Side-chain changes in a minibinder against a NUDIX hydrolase

The target is a NUDIX hydrolase from Candidatus Saccharibacteria, or possibly one domain of it. Its site combines a helical stretch with nearby loops and strands.

Target sequence: MISNQVIATIADGDVGLPTVQTSHEKSVRTGARAILFDDDNEVALVYETAYDHYKLPGGCVEPGETLEQALRREIAEEVGATIRSIRYIGVVESHLARYNEDCSQHYFTAKIDGEIGKSAWIDEEELHGCSIVWCKDIAQAINKVQNATSQEYVHIFERARELASLRWVEHIFRQQNSTVSSLGDAHSTL

Starting minibinder, 65 residues: SITLPDLFQLIIKAIEEAKTEEIRQKVVKLARDLRDASQAAKNEAELQKVVNKHHAILQEIVAQN

The predicted pose of the binder on its target:
Amino acid sequence: MISNQVIATIADGDVGLPTVQTSHEKSVRTGARAILFDDDNEVALVYETAYDHYKLPGGCVEPGETLEQALRREIAEEVGATIRSIRYIGVVESHLARYNEDCSQHYFTAKIDGEIGKSAWIDEEELHGCSIVWCKDIAQAINKVQNATSQEYVHIFERARELASLRWVEHIFRQQNSTVSSLGDAHSTL
Amino acid sequence: SITLPDLFQLIIKAIEEAKTEEIRQKVVKLARDLRDASQAAKNEAELQKVVNKHHAILQEIVAQN
């Protein structure tokens, strides 16, 4: 049974920032993101060239959407692909004190279904020079996210959340591989 | 010479300062063209030529603003 597994809870102090009081009204944001594999078991990241920032494909859930609907829509837009084998991993809860915002980012694993087409970036993503980068495995994805240099407030939280989810899945894969080795697509079972 | 990330930062500044939708659309198109051309570049020399070309186009757009 998949319950709402909380992978991590992140506030300003957890990312080395002071907690400031703000006059902003409380807001809530929900997102869906995927650790997305292609047929070669490579992992997709979105790269924002303007900031030197990596994140997982996905985005905000819109009114009336389920988490899966949002995920499919975002991956069609960002990667130009449909997906299969969607599996829920859990949620990272965060609070961005400067915005008085609670953010619930829900993470999935998924596989590319069929051909990869063209991305359909929105204007803001075009201005940031967004593109897809395929990493050879989860370890490379962790390395890229961890070593990216953006110090934008939102990116500090995104980096922390993406690392929490990637490390969670990497840990699960390592445990499974320690008991079952030599399977050609062991990463696809998650 | 200016780097690709630095040029995108100038593009972001230009969009923030755009006075008309016409200018805004020119900047967005430039960003798209820059990303596509930079991905097609085969080496650092070609990449720098792409960056220099698009930087000049940005300067023309800003001058029209």

On the target, Asp123, Glu126, Leu127 and His128 are helical; Thr49, Ala50, Tyr51, Trp121 and Gly129 lie in loops; and Asp52, Cys130 and Ser131 belong to strands. All structures and outcomes here are computed rather than measured, with binding predicted from a model of the interface.

Each variant is made from, and compared with, the reference: the best design so far, initially the starting sequence. Every change is in the binder.

1. What happens when valine 27, in helix 2, is changed to aspartate? Result: Predicted affinity is much lower. Val27 only grazes the target's Leu127, yet with Asp27 the model cannot place the binder with confidence. A likely reason is the cost of taking a charged group out of water and setting it beside a hydrophobic side chain.

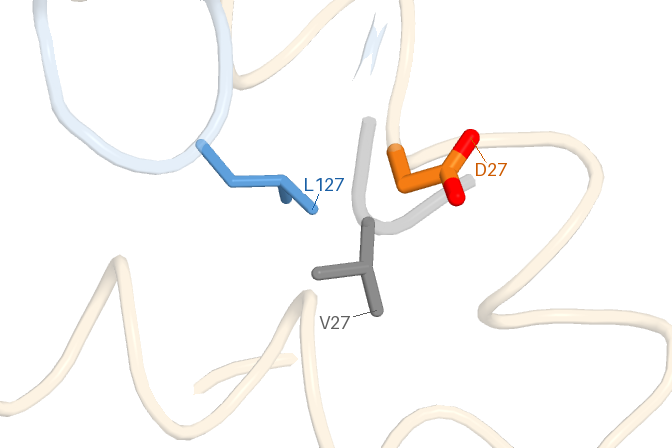
Valine 27 to aspartate, overlaid on the reference pose near target Leu127, with the old side chain gray, the new one orange and the target blue. Dashes in these pictures mark polar contacts in a single prediction; the discussion ignores those that don't recur across predictions.

2. How does the binder fare with isoleucine 12 to lysine in helix 1 and arginine 35 to tyrosine in helix 2? Result: The modelled interaction gets far weaker, and no reliable complex emerges. In the reference, Ile12 rests against the target's Tyr51 and His128. Arg35 forms a salt bridge with target Glu126, touches Gly129 and hydrogen-bonds to the Cys130 backbone. Lysine brings charge to a packing position and tyrosine cannot keep the salt bridge, so either could be responsible.

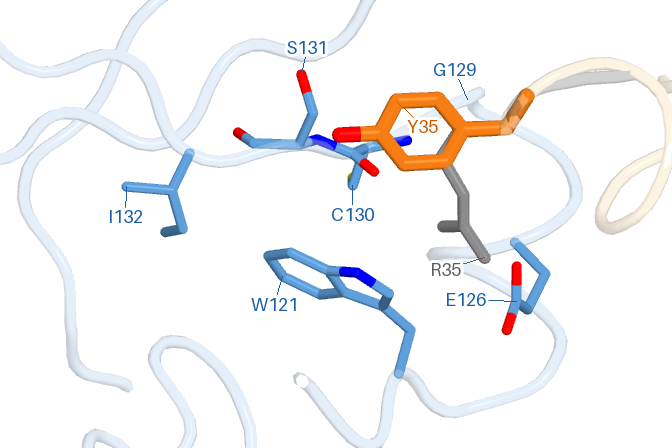
Arginine 35 to tyrosine, overlaid on the reference pose near target Glu126, Gly129 and Cys130.

3. What follows from phenylalanine 8 to leucine in helix 1, together with arginine 24 to methionine in helix 2? Result: This pair gives much lower predicted affinity and an uncertain binding position. The Phe8 ring spans two segments of the target, Thr49 and Ala50 on one side and His128 and Gly129 on the other, while Arg24 pairs with the charge of target Asp123. Leucine may fill the ring's space poorly, and methionine is neutral. Their effects cannot be separated here.

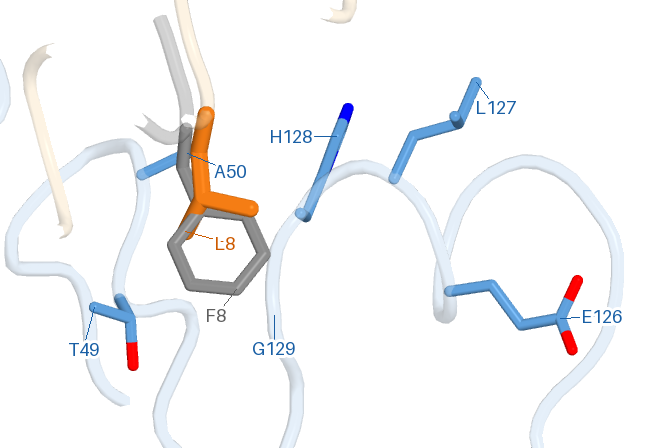
Phenylalanine 8 to leucine among target Thr49, Ala50, His128 and Gly129.

4. What about arginine 24 to tyrosine with glutamine 39 to histidine, both in helix 2? Result: The modelled interaction gets stronger, and this variant becomes the reference. Tyr24 replaces the salt bridge to target Asp123 with a hydrogen bond and packing against the same residue. His39 lies against target Ser131, which Gln39 scarcely reaches. The rings may offer a closer fit that makes up for the lost charge pair, though neither can be credited alone.

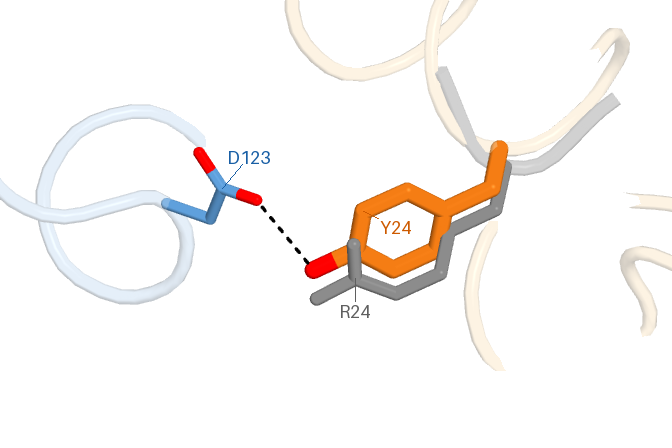
Arginine 24 to tyrosine beside target Asp123.

5. What is the effect of proline 5 to phenylalanine in helix 1, along with histidine 39 to glutamine? Result: Predicted affinity is far lower. Pro5 brushes the target's Thr49 and Ala50, whereas Phe5 presses on Ala50 and Tyr51, and binder Ile12 loses its own contact with Tyr51. Gln39 trades packing on target Ser131 for a hydrogen bond. The bulky ring may disturb how helix 1 meets the loop, but its effect is not isolated.

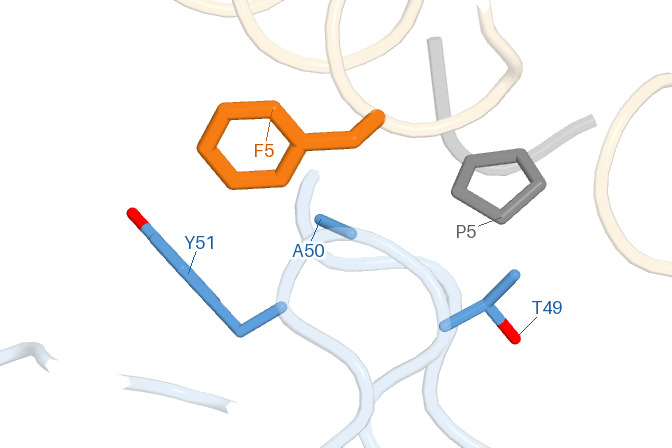
Proline 5 to phenylalanine beside target Thr49, Ala50 and Tyr51.

6. How do phenylalanine 8 to threonine and glutamine 9 to valine, neighbours in helix 1, affect the prediction? Result: The modelled interaction gets much weaker, with no dependable placement of the binder. Threonine is probably too small to span the two target segments that Phe8 covers. Valine's side chain cannot make the hydrogen bond that Gln9 offers to the backbone of target Ala50.

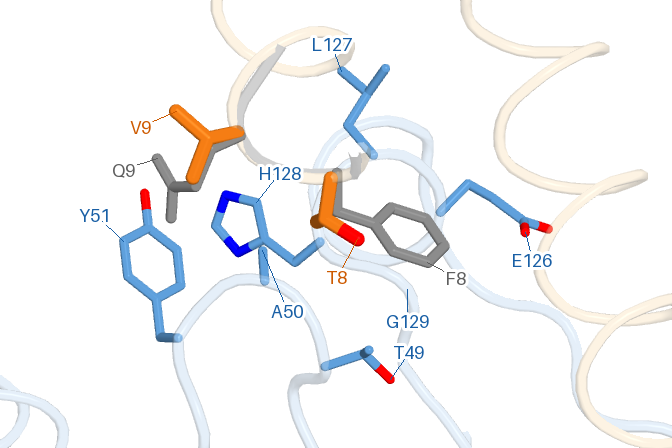
Phenylalanine 8 to threonine and glutamine 9 to valine, overlaid on the reference pose near target Ala50, Tyr51 and His128.

7. What does arginine 32 to valine, in helix 2, do alone? Result: Predicted affinity is lower. Arg32 both lies against the target's Glu126 and forms a salt bridge with it, and Val32 keeps only the packing. This suggests that the charge pair contributes something that nonpolar contact does not replace.

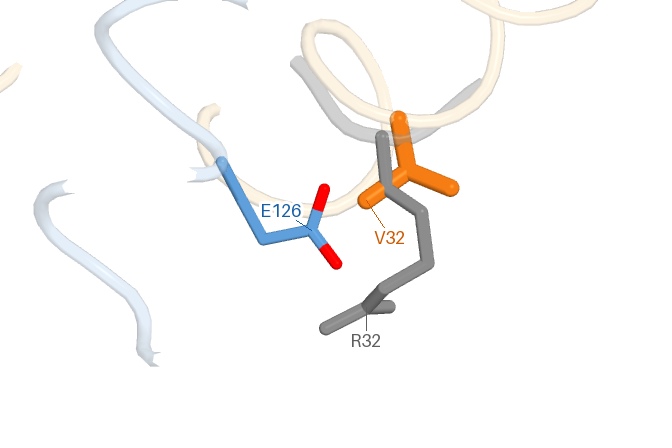
Arginine 32 to valine beside target Glu126.

8. And arginine 35 to leucine, one turn along the same helix? Result: The modelled interaction gets far weaker. Leu35 still touches target Gly129, but the salt bridge to Glu126 and the hydrogen bond to the Cys130 backbone are gone. A new contact between binder Phe8 and target Leu127 does not compensate. The loss is larger than in variant 7, plausibly because Arg35 makes polar links to two target residues.

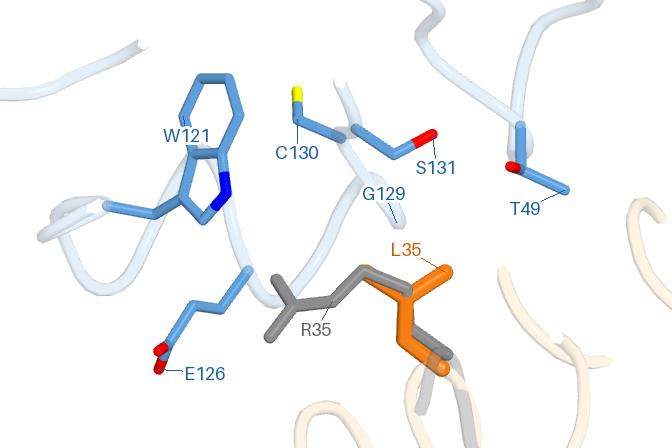
Arginine 35 to leucine near target Glu126, Gly129 and Cys130.

9. What comes of combining phenylalanine 8 to isoleucine with arginine 32 to valine? Result: Predicted affinity is much lower, and the model finds no convincing arrangement. Val32 alone removes a salt bridge to target Glu126 and gives a more moderate loss, so Ile8 seems to add to the damage. Although hydrophobic, its branched side chain may not lie across target His128 and Gly129 as a flat ring does.

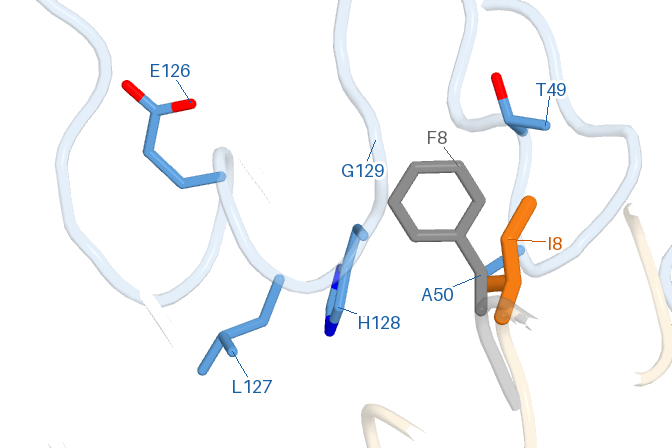
Phenylalanine 8 to isoleucine, overlaid on the reference pose near target Thr49, Ala50, His128 and Gly129.

10. Where do glutamine 9 to asparagine and isoleucine 15 to valine, both in helix 1, leave the design? Result: Predicted affinity is about the same, and the reference is kept. Asn9 preserves the hydrogen bond to the backbone of target Ala50, and Val15, like Ile15, meets target Leu127. Each side chain loses one carbon but keeps its chemistry, which appears sufficient.

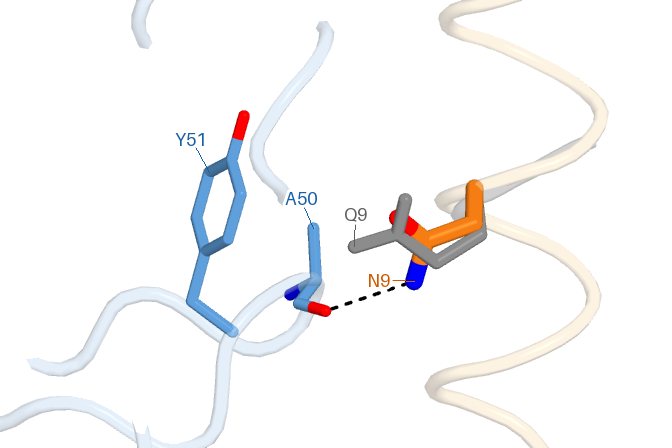
Glutamine 9 to asparagine beside target Ala50 and Tyr51.

11. What if the changes are glutamine 9 to lysine and tyrosine 24 to phenylalanine? Result: The modelled interaction gets much weaker, leaving the binder's position in doubt. Lysine puts a long, charged side chain where an amide bonds to the backbone of target Ala50. Phenylalanine lacks the hydroxyl with which Tyr24 bonds to target Asp123. Without a trustworthy structure, it is unclear which matters more.

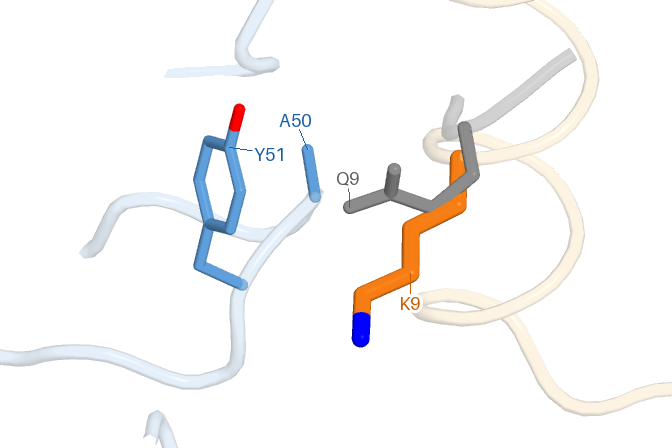
Glutamine 9 to lysine beside target Ala50 and Tyr51.

12. How does the design respond to leucine 4 to arginine and glutamine 9 to alanine, both in helix 1? Result: Its predicted affinity is far lower, and no credible complex is obtained. Both original residues hold the same target loop, Leu4 by resting on Thr49 and Gln9 by bonding to the Ala50 backbone. Adding charge at one position and removing the amide at the other may loosen that hold.

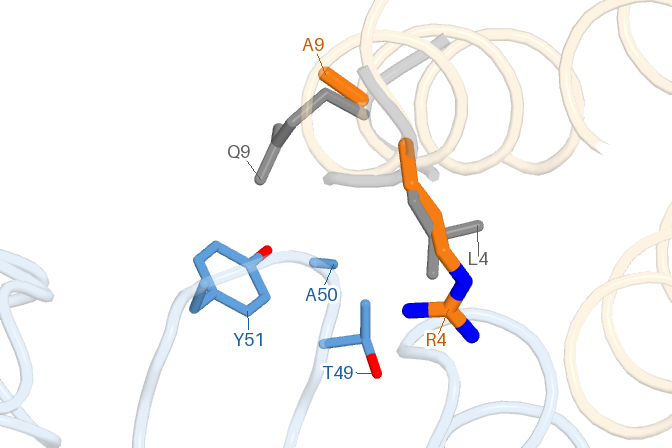
Leucine 4 to arginine and glutamine 9 to alanine, overlaid on the reference pose near target Thr49, Ala50 and Tyr51.

13. What does proline 5 to glutamine do by itself? Result: Predicted affinity is higher, and Gln5 is carried into the new reference. Where proline makes only glancing contact with target Thr49 and Ala50, glutamine settles against Ala50 and hydrogen-bonds to its backbone. Proline has no hydrogen bond donor, so the gain plausibly comes from a second polar link to this loop, alongside that of binder Gln9.

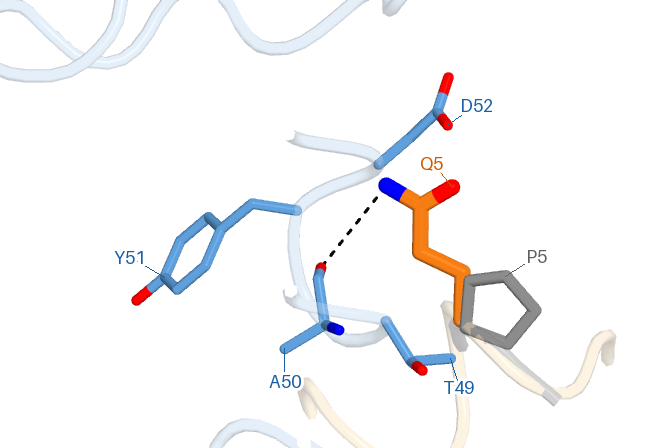
Proline 5 to glutamine beside target Thr49, Ala50, Tyr51 and Asp52.

14. What happens with phenylalanine 8 to arginine plus valine 28 to serine, the latter in helix 2? Result: The modelled interaction gets far weaker, and the binder cannot be reliably positioned. Arginine brings a flexible, charged group into the space Phe8 fills between two target segments. Serine is smaller and more polar than Val28, which sits against target Asp123 and Leu127. Either change could spoil the packing.

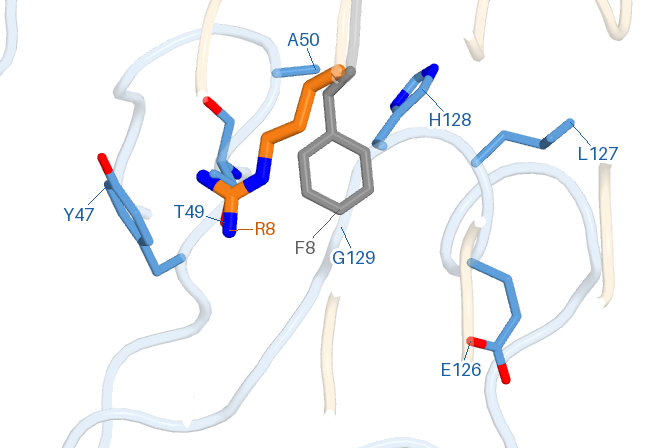
Phenylalanine 8 to arginine, overlaid on the reference pose near target Thr49, Ala50, His128 and Gly129.

15. How does phenylalanine 8 to threonine fare when paired with alanine 31 to asparagine in helix 2? Result: Predicted affinity is much lower, with no well-defined complex. Ala31 sets its methyl group against target Leu127, where a larger, polar amide may fit badly. However, the Phe8 ring is also missing, as in variant 6, so this says little about position 31 alone.

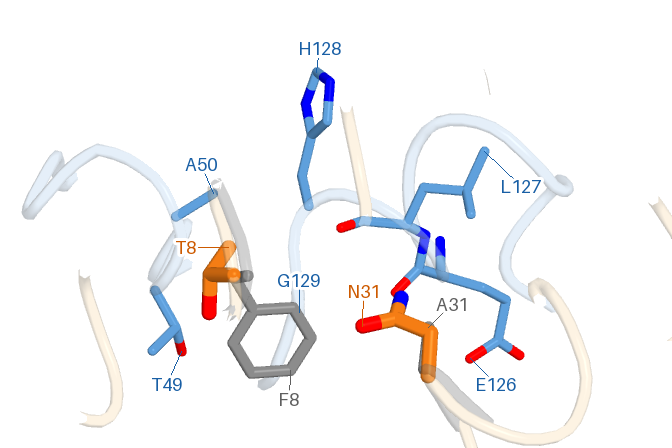
Phenylalanine 8 to threonine and alanine 31 to asparagine, overlaid on the reference pose near target Ala50, Leu127 and His128.

16. What is the effect of isoleucine 15 to leucine alone? Result: The modelled interaction gets much weaker. Leu15 still meets target Leu127, but binder Gln5 loses its hydrogen bond to the target's Ala50 backbone, and binder Tyr24 loses both its bond and its packing with target Asp123. The two isomers differ only in where they branch, so shape here seems to influence how the whole binder sits.

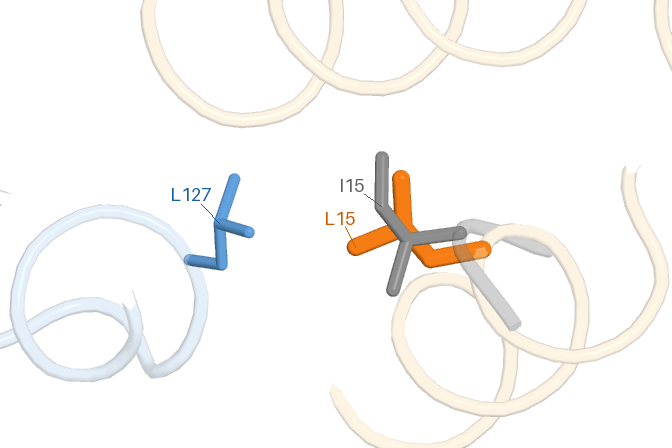
Isoleucine 15 to leucine beside target Leu127.

17. What about glutamine 5 to leucine with isoleucine 15 to phenylalanine? Result: Together they give far lower predicted affinity. Leu5 gives up the bond to target Ala50 and lies against Tyr51 and Asp52, while Phe15 keeps contact with target Leu127. Binder Val28 gains contact with target Glu126, and binder His39 bonds to target Thr49, but the binder's Phe8 and Ile12 both lose target His128. The interface appears to shift, with the new contacts worth less than the old.

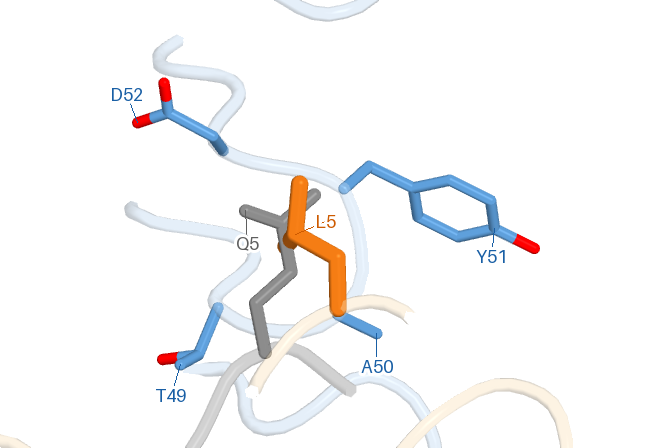
Glutamine 5 to leucine beside target Thr49, Ala50, Tyr51 and Asp52.

18. What follows from isoleucine 15 to alanine with histidine 39 to glutamine? Result: The modelled interaction gets stronger, making this the reference. Ala15 still touches target Leu127, which the binder's Ile12 and Tyr24 now reach too, and binder Val28 gains target Glu126. Tyr24 loses its hydrogen bond to target Asp123. Gln39 hydrogen-bonds to target Ser131, which His39 only skims in the preceding reference. A small residue at 15 may let its neighbours close around Leu127, but neither change is isolated, and Gln39 also occurs in the unfavorable variant 5.

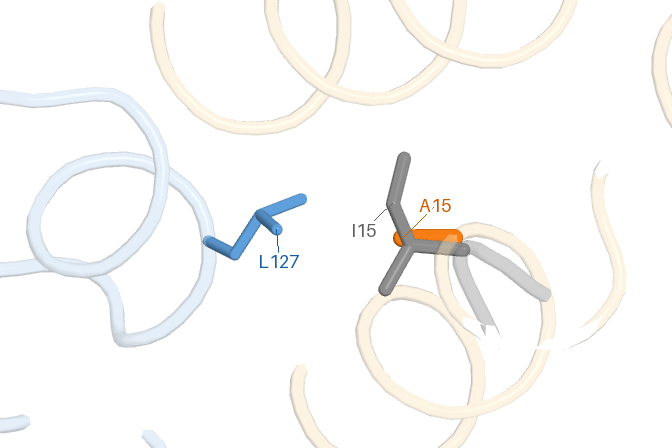
Isoleucine 15 to alanine beside target Leu127.

Variant 18 is the best design overall, with a confidently modelled interface and much higher predicted affinity than the start. It differs from the start by Gln5, Ala15 and Tyr24, position 39 having returned to glutamine.

Final sequence: SITLQDLFQLIIKAAEEAKTEEIYQKVVKLARDLRDASQAAKNEAELQKVVNKHHAILQEIVAQN

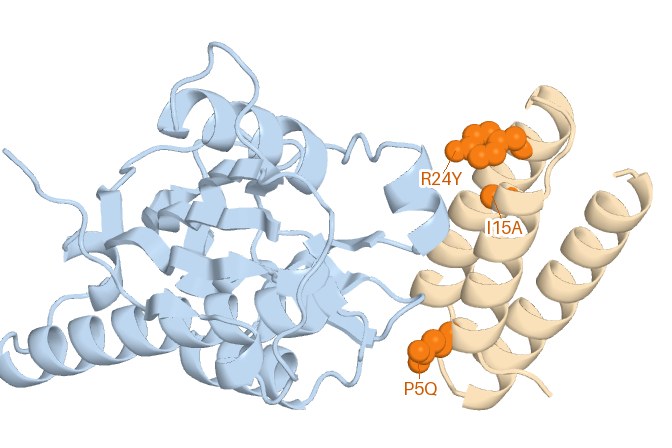
The whole final complex, with the target pale blue, the binder pale orange and the side chains that differ from the start as orange spheres.

Against this target, the predictions favor a binder that surrounds Leu127 and covers the neighbouring loops. In helix 1, that means the Phe8 ring between target Thr49 and Ala50 and target His128 and Gly129, flanked by hydrophobic Leu4 and Ile12. Every variant lacking Phe8 has much lower predicted affinity, although each carries a second change. Around target Leu127, the favored arrangement mixes the binder's small Ala15 and Ala31 with its larger Ile12, Tyr24 and Val28.

For polar contacts, the predictions favor amides at binder positions 5 and 9 to bond with the target's Ala50 backbone, and arginines at 32 and especially 35 to pair with target Glu126, with Arg35 also reaching the Cys130 backbone. In the final model, binder Gln25 and Gln39 add hydrogen bonds to target Asp123 and Ser131, respectively. Single changes argue against aspartate at 27, leucine at 15 and nonpolar replacements for either arginine. Paired changes argue more tentatively against large hydrophobic residues at 5, phenylalanine at 15, and charged or polar residues at positions 4, 8, 12, 28 and 31.